# Side-chain swaps in an antibody Fv against a Mycobacteriaceae helix-turn-helix protein

The target, a helix-turn-helix domain-containing protein: MTDTIAVTATDPDTEAVDEVLGREEAANYLKISLPTFMDLIKRGELRAAKVGRQWRIKRSWIEEYLENAAAASA

The starting Fv: VH: QVQLQESGPGLVKPSQTLSLTCSFSGFSLDILQGALGWIRQPSGKGLEWLAHITRDDEKEYNPSLKSRLTISKDTSKNQVSLKITSVTAADTAVYFCARGFETPLRFFSWGQGTLVTVSS VL: DIQMTQSTSSLSASVGDRVTITCRASQSIRGNLNWYQQKPGKAVKLLIYWTSRLKSGVPSRFSGSGSGTDYTLTISSLQQEDFATYFCQQSYSSPVTFGQGTKLEIK

The two are predicted to dock like this:
């Protein structure tokens, strides 16, 4: 199920606020291809929300994925 | 258990090459953004990032030291190594190996460090 | 290079105190700020990343805040095990750089 999340326009000086990324930005953040990134979403490994017809990914969800992957690698 | 352990010569004479090895266990480097790095701390001073190497063998060096540094890894031995050429007393420090994420770079598992003294 | 300044090199405090440690960047780092704890004879520990996110296993008495160039680490009720040296580190621009550290000592 896609979570309902308000997309927030952010003040540049509040970069600590949880950024919302599009699919391409999120894939670039992780340094992977867009198809690879979408596979993570399809497998449920990376959380994402659908707003209208577009995917939105919070930076905190990417960081949670990384933390989980590191823990599982042990 | 995630473990990282640094090994070094203890004492090195000026102008020689300092060689450091980090043996690691209990984790796979083959995760997205996985990296191993070297950080040093001169006595009573702050931390200085030296270099890191990624799972894909991409290497980044502190520009102030780049001409003297070489980082490498041997995944078959679970080791990462650092060489520092032409050492001086300024290279006296505790040297740490650490595991992190490459972008943004941060280190979430550290070894205990190994002291290296550069002295005549 | 971005210089990270921890203007206080040493703080004295008692168990139960609220402690705030500050860190300033020479230019905006847009929230890309991490906090580390160092104790003698122990591995350095990542406490907080991305300004305010607690690393798994870090007690909730630790919190981080800030934006732009100014960042803080707060310990809401100091415990015996919290006496250590604390370093900030920016990850906005290469080379990543650390503050000089703030040593938190028993009063």
């Amino acid at each position: 199920m896609t979570d309902t999340i308000a997309v927030t326009a952010t003040d540049p000086d509040t970069e600590a606020v949880d950024e919302v990324l599009g699919r391409e930005e999120a894939a670039n953040y992780l340094k992977i291809s867009l198809p690879t990134f979408m596979d993570l979403i399809k497998r449920g490994e990376l959380r994402a929300a659908k707003v209208g017809r577009q995917w939105r990914i919070k930076r905190s969800w990417i960081e949670e994925y990384l933390e989980n992957a590191a823990a599982a690698s042990a | 258990q995630v473990q990282l352990q640094e090994s070094g010569p203890g004492l090195v004479k000026p102008s020689q090459t300092l060689s450091l090895t980090c043996s690691f266990s209990g984790f796979s480097l083959d995760i997205l953004q996985g990296a191993l790095g070297w950080i040093r701390q001169p006595s009573g001073k702050g931390l200085e990032w030296l270099a890191h190497i990624t799972r894909d063998d991409e290497k980044e060096y502190n520009p102030s030291l780049k001409s003297r540094l070489t980082i490498s890894k041997d995944t078959s031995k679970n080791q990462v190594s650092l060489k520092i050429t032409s050492v001086t007393a300024a290279d006296t420090a505790v040297y740490f190996c650490a595991r992190g994420f490459e972008t943004p770079l941060r280190f979430f598992s550290w070894g205990q460090g190994t002291l290296v003294t550069v002295s005549s | 290079d971005i210089q990270m300044t921890q203007s206080t090199s040493s703080l004295s405090a008692s168990v139960g105190d609220r402690v705030t440690i500050t860190c300033r960047a020479s230019q905006s780092i847009r929230g890309n700020l991490n906090w580390y704890q160092q104790k003698p004879g122990k591995a350095v520990k990542l406490l907080i990343y991305w300004t305010s996110r607690l690393k798994s296993g870090v007690p909730s008495r630790f919190s981080g805040s800030g934006s732009g160039t100014d960042y803080t680490l707060t310990i809401s009720s100091l415990q015996q095990e919290d006496f250590a040296t604390y370093f900030c580190q920016q990850s906005y621009s290469s080379p990543v750089t650390f503050g000089q550290g703030t040593k938190l000592e028993i009063k």

The site is mostly helical. Target Leu30, Ile32, Tyr65, Leu66 and Ala70 offer hydrophobic surface to VH, with Lys31 and Ser73 as polar partners. VL faces a charged area that includes target Asp18, Arg59, Glu63 and Glu67. Numbering is sequential along each chain and follows no antibody scheme.

All structures and outcomes here are predictions, with no experimental measurements behind them.

## Glutamine in place of VH Phe27

With this CDR-H1 swap, predicted affinity decreases relative to the starting design. The phenylalanine only grazes target Ser73 and Ala74, and the variant cannot be placed reliably on the target. The ring may support the loop's shape, but the contacts don't settle that.

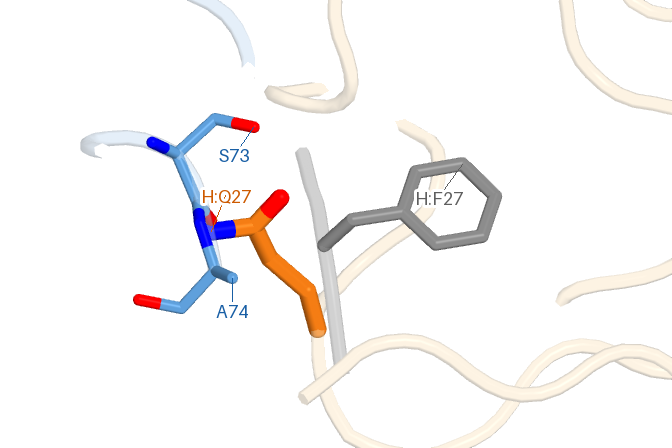
Glutamine in place of VH Phe27, overlaid on the earlier pose, with the old side chain gray, the new one orange, and target Ser73 and Ala74 blue. Dashes in these pictures mark polar contacts in a single prediction; some don't hold up in repeat predictions, and the text doesn't count them.

## Lysine in place of VL Arg30

When lysine is introduced here in CDR-L1, the modelled complex is weaker. The arginine brushes target Pro12 and Glu15, while the lysine variant has no dependable pose. The charge is unchanged, and such faint contacts leave the loss unexplained.

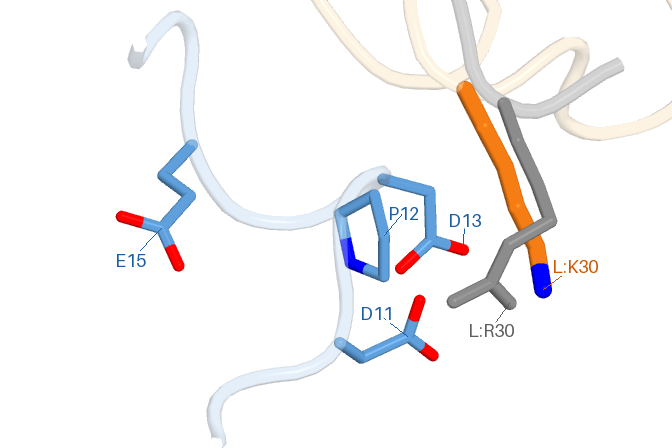
Lysine in place of VL Arg30, with target Asp11, Pro12, Asp13 and Glu15.

## Isoleucine in place of VH Leu32

In predicted binding, this variant far outperforms the start and becomes the best design so far. The CDR-H1 leucine rests against target Leu30, Ile32 and Tyr65. Isoleucine keeps those partners and also reaches target Leu40. Elsewhere, VH Arg106 gains a salt bridge to target Glu67.

The two side chains have the same size but branch at different carbons, so the likely benefit is a better fit to this hydrophobic patch.

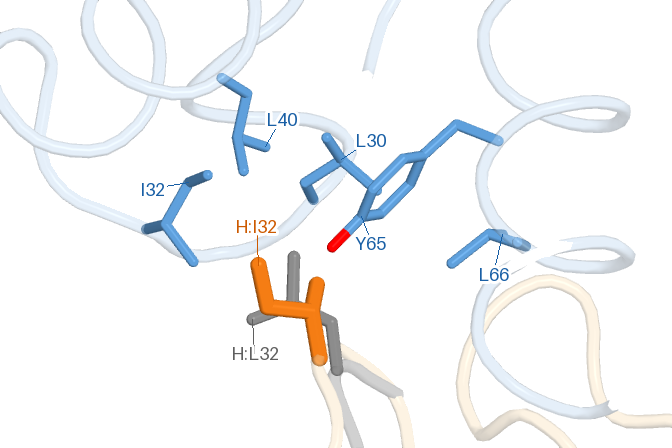
Isoleucine in place of VH Leu32, with target Leu30, Ile32, Leu40, Tyr65 and Leu66.

## Valine in place of VH Thr103

Computed affinity is far lower than for the best design so far. Either residue at this CDR-H3 position makes only glancing contact with target Tyr29 and Lys31, but the surroundings rearrange. VH Gln33 moves its hydrogen bond from the backbone of target Leu30 to that of Tyr29. VH Ser28 loses its backbone bond to target Ser73, and VH Arg106 its bridge to target Glu67.

New contacts, VH Val2 with target Ala74 and VH Glu58 with target Lys31, apparently don't compensate. Valine has a methyl where threonine has a hydroxyl, so that hydroxyl may help organize the loops.

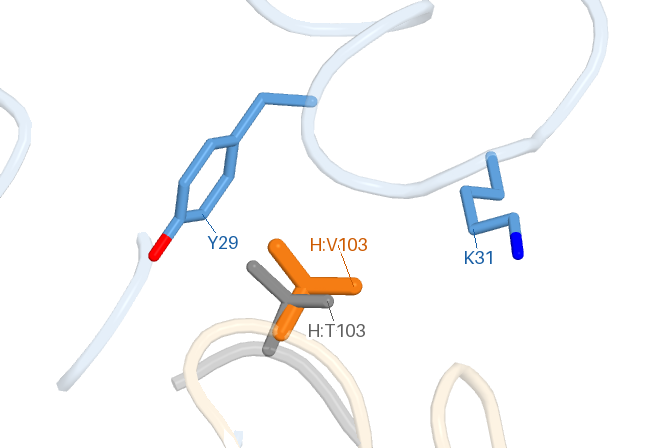
Valine in place of VH Thr103, with target Tyr29 and Lys31.

## Tyrosine in place of VH Glu60

The calculations indicate that this CDR-H2 swap favors complex formation, and it is carried forward with VH Ile32. The glutamate has no lasting contact with the target, whereas tyrosine hydrogen-bonds to target Lys31. VH Glu102 also gains packing against that lysine, while VH Phe101 loses contact with target Glu67.

Glutamate might look like the natural partner for a lysine, but tyrosine's longer reach probably counts for more here.

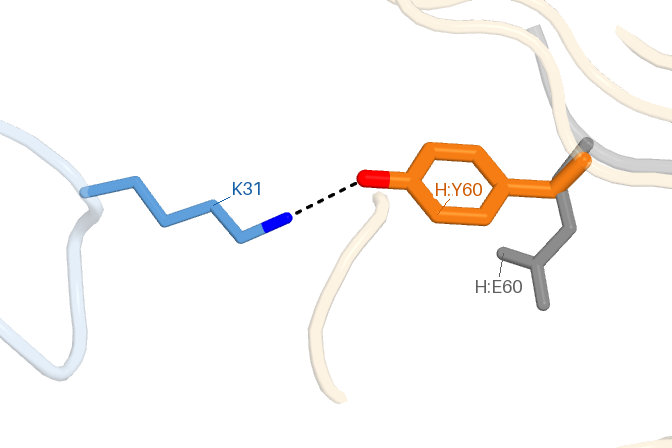
Tyrosine in place of VH Glu60, with target Lys31.

## Valine in place of VH Thr103, with VH Tyr60 present

On the updated design, the predicted result is a large loss of binding. Contact with target Tyr29 and Lys31 stays marginal. Once again VH Gln33 switches from target Leu30 to Tyr29, and VH Arg106 lets go of target Glu67. The repetition supports an indirect role for the threonine, which stays.

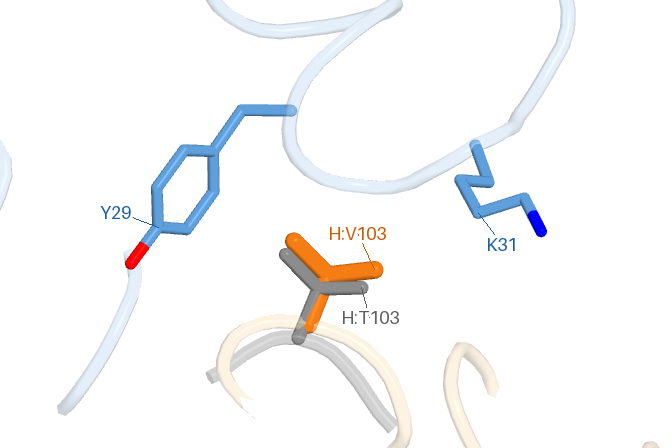
Valine in place of VH Thr103, shown with target Tyr29 and Lys31.

## Arginine in place of VL Trp50

This CDR-L2 swap sharply decreases predicted affinity relative to the best design so far. Tryptophan lies across target Asp18, Arg59, Ser60 and Glu63. Arginine keeps only the contact with Arg59, putting positive charge beside positive charge.

VL Tyr49 picks up target Glu63, but VL Asn32 loses target Arg59, VH Ile32 loses target Leu40, and VH Arg106 loses target Glu67. Repulsion and reduced packing probably both contribute.

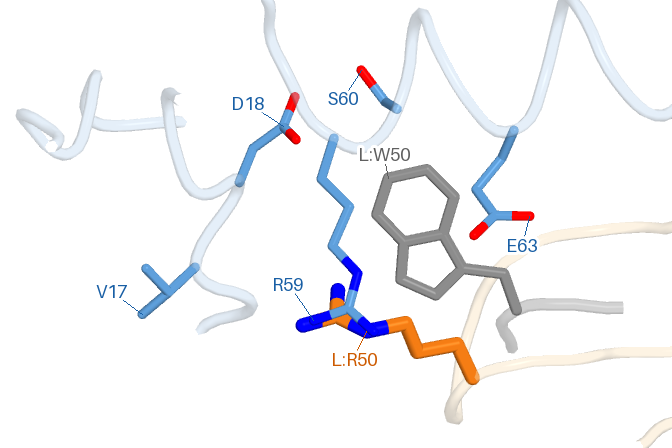
Arginine in place of VL Trp50, with target Val17, Asp18, Arg59, Ser60 and Glu63.

## Threonine in place of VH Arg99

When threonine is introduced at this CDR-H3 position, the modelled complex is much weaker. Arginine hydrogen-bonds to target Ser73, while threonine, presumably too short, makes no consistent contact.

The Fv also shifts on the target. VH Thr103 engages target Tyr29, and VL Tyr49 trades target Glu67 for Glu63. The links from VH Arg106 to target Glu67 and from VL Asn32 to target Arg59 break.

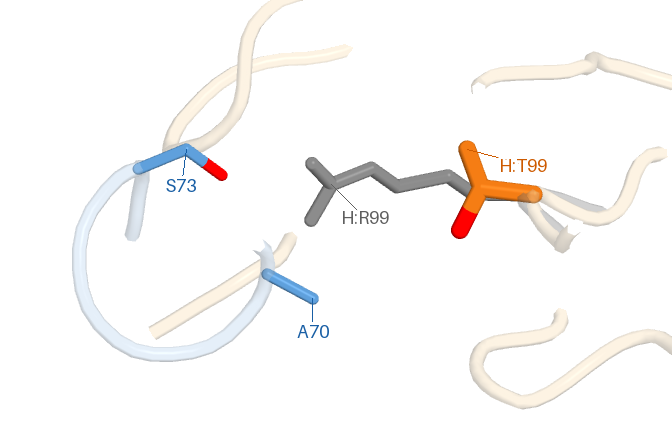
Threonine in place of VH Arg99, with target Ala70 and Ser73.

## Tyrosine in place of VH Ile31

This variant's predicted binding parallels that of the best design so far, so isoleucine stays. It sits in CDR-H1 against target Ala70, and tyrosine extends that contact to Ala69 and Ser73. VH Phe27, Ser28 and Phe101 also gain contacts with target Ala74, Ser73 and Glu67, respectively. Why the wider footprint brings no clear benefit is not evident.

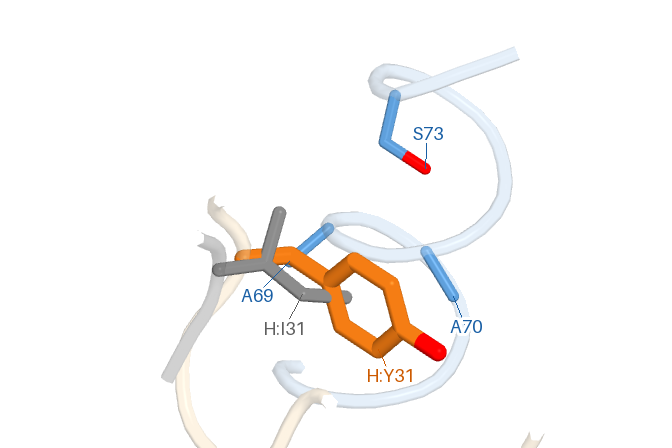
Tyrosine in place of VH Ile31, with target Ala69, Ala70 and Ser73.

## Alanine in place of VH Pro104

For this CDR-H3 swap, the computed result is a large loss of binding relative to the best design so far. Proline lightly touches target Tyr29, Arg59 and Glu63, and alanine still skims Tyr29 and Arg59. VH Phe101 and Thr103 even gain packing against target Glu67 and Tyr29, respectively. These changes hardly explain the drop, which may reflect lost bulk or altered loop shape.

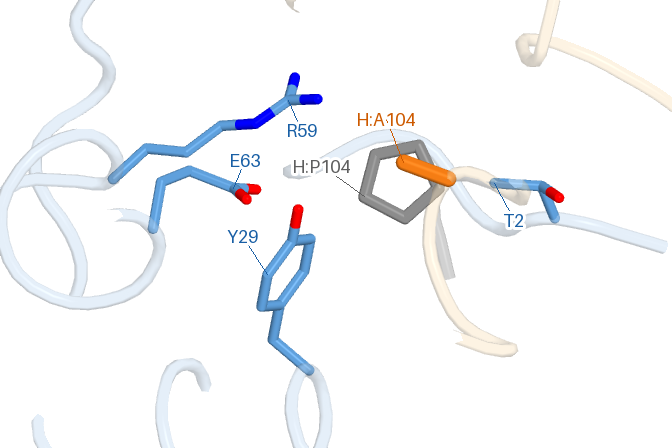
Alanine in place of VH Pro104, with target Thr2, Tyr29, Arg59 and Glu63.

## Valine in place of VH Phe27

Predicted affinity decreases greatly with valine here. Phenylalanine only skims target Ser73, yet without it the pose is again uncertain. Neither polar glutamine nor the smaller, hydrophobic valine stands in for it, which suggests that CDR-H1 relies on the large ring for support.

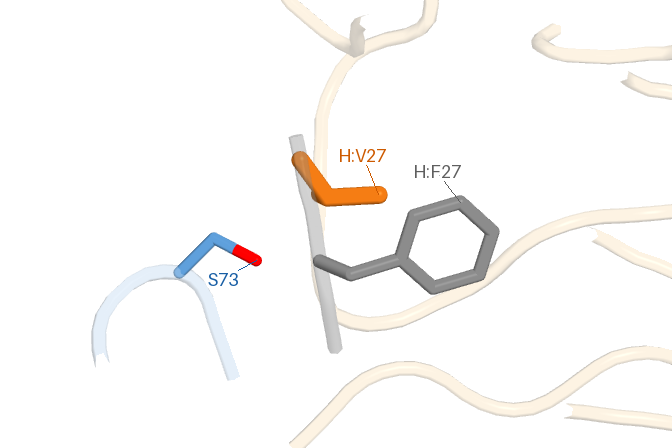
Valine in place of VH Phe27, overlaid on the earlier pose, with target Ser73.

## Glutamate in place of VL Asn32

With glutamate introduced in CDR-L1, the complex is predicted to be tighter, and this becomes the best design so far. The asparagine's hydrogen bond to target Arg59 gives way to a salt bridge, with no other contact changes. The gain plausibly comes from putting a complementary charge at a position that already reaches the arginine.

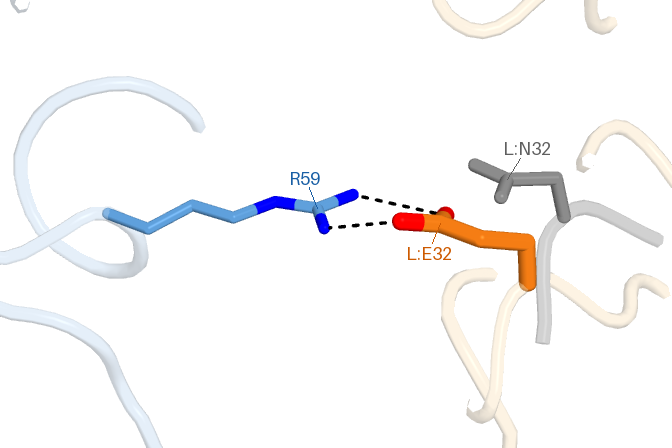
Glutamate in place of VL Asn32, with target Arg59.

## Arginine in place of VH Pro104

Expected affinity is similar to that of the best design so far, and proline is kept. Its light contacts give way to packing against target Tyr29, though the new positive charge lies near target Arg59. VH Thr103 gains packing and a hydrogen bond with target Tyr29, and VH Phe101 meets target Glu67.

Added packing may offset the repulsion. Since arginine is tolerated where alanine was not, bulk may matter more here than proline's rigidity.

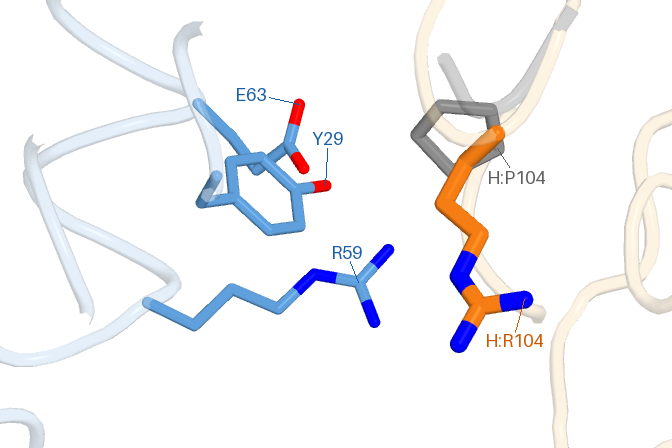
Arginine in place of VH Pro104, with target Tyr29, Arg59 and Glu63.

## Serine in place of VL Trp50

In modelled binding, this variant underperforms the best design so far. Serine hydrogen-bonds to target Arg59 but gives up the ring's packing across Asp18, Arg59, Ser60 and Glu63. VL Tyr49 gains target Glu63, while VH Arg106 loses target Glu67. Serine brings no charge clash, so the broad aromatic surface itself seems to matter.

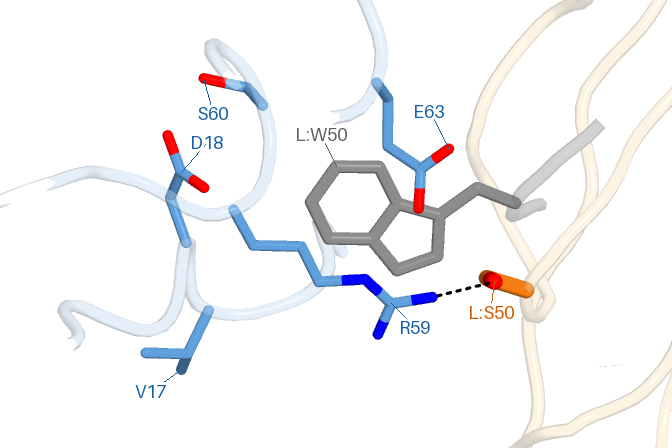
Serine in place of VL Trp50, with target Val17, Asp18, Arg59, Ser60 and Glu63.

## Lysine in place of VL Arg30, with VL Glu32 present

The calculations find this swap about neutral for complex formation, and it is not carried forward. Arginine now has no persistent target contact, and lysine merely brushes target Pro12, Asp13 and Ala16. The same swap was unfavorable in the starting design, so its effect may depend on the rest of the sequence.

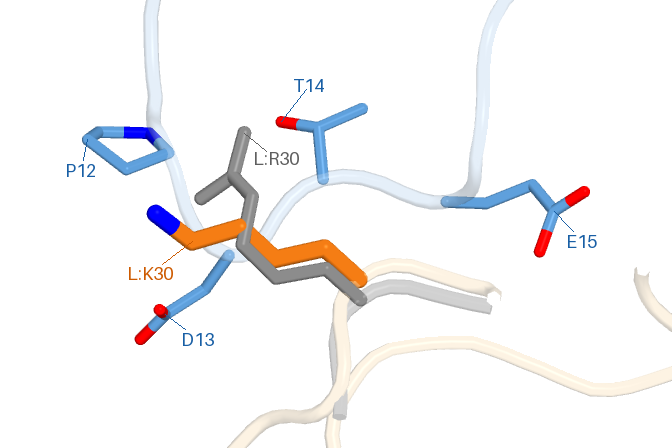
Lysine in place of VL Arg30, with target Pro12, Asp13, Thr14 and Glu15.

## Threonine in place of VH Arg99, with VL Glu32 present

The predicted result is a large loss of binding against the best design so far. The hydrogen bond to target Ser73 disappears again, while VH Gln33 gains one to the backbone of target Tyr29. This time no other contacts are lost, which points more directly to the arginine itself.

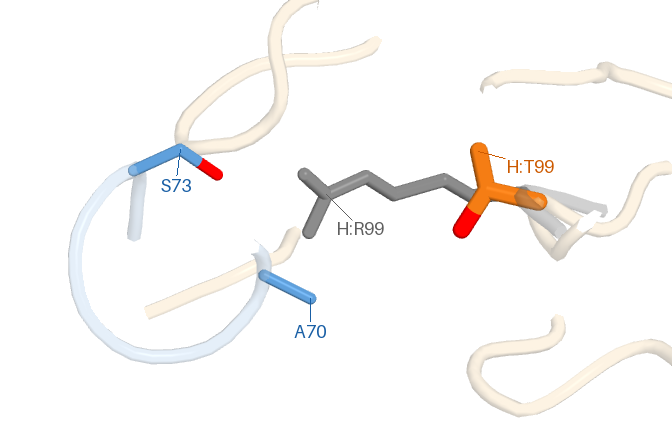
Threonine in place of VH Arg99, shown with target Ala70 and Ser73.

## The resulting design and the target's preferences

The best design overall carries VH Ile32, VH Tyr60 and VL Glu32, and is predicted to bind far better than the start.

Its sequence: VH: QVQLQESGPGLVKPSQTLSLTCSFSGFSLDIIQGALGWIRQPSGKGLEWLAHITRDDEKYYNPSLKSRLTISKDTSKNQVSLKITSVTAADTAVYFCARGFETPLRFFSWGQGTLVTVSS VL: DIQMTQSTSSLSASVGDRVTITCRASQSIRGELNWYQQKPGKAVKLLIYWTSRLKSGVPSRFSGSGSGTDYTLTISSLQQEDFATYFCQQSYSSPVTFGQGTKLEIK

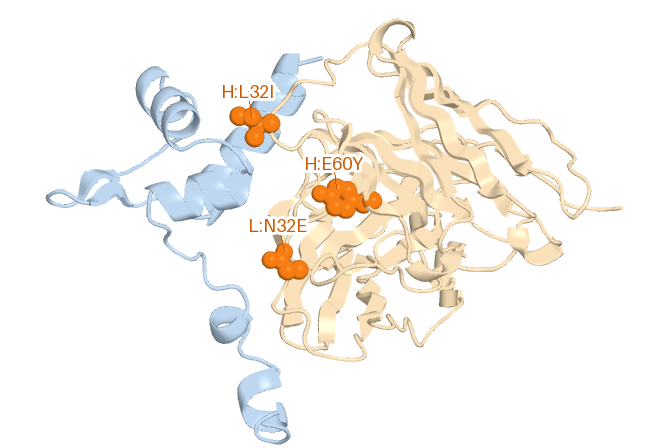
The whole final complex, with the target pale blue, the Fv pale orange, and side chains that differ from the start as orange spheres.

On the hydrophobic side, the predictions favor isoleucine over leucine at VH 32, against target Leu30, Ile32, Leu40 and Tyr65. VH Ile31, Phe101 and Phe108 cover target Ala70. Hydrogen bonds run from VH Gln33 to the backbone of target Leu30 and from the long VH Arg99 to target Ser73.

On the charged side, they favor the broad ring of VL Trp50 and complementary charges: VL Glu32 for target Arg59, VH Arg106 for target Glu63 and Glu67, and VL Lys55 for target Glu67. VH Glu102 pairs with target Lys31. Tyrosine is preferred to glutamate at VH 60, although its bond to that lysine is not among the final model's steady contacts.

The predictions argue against arginine or serine at VL 50 and threonine at VH 99. They also favor keeping the ring of VH Phe27, the hydroxyl of VH Thr103 and something larger than alanine at VH 104, even though the retained residues scarcely touch the target.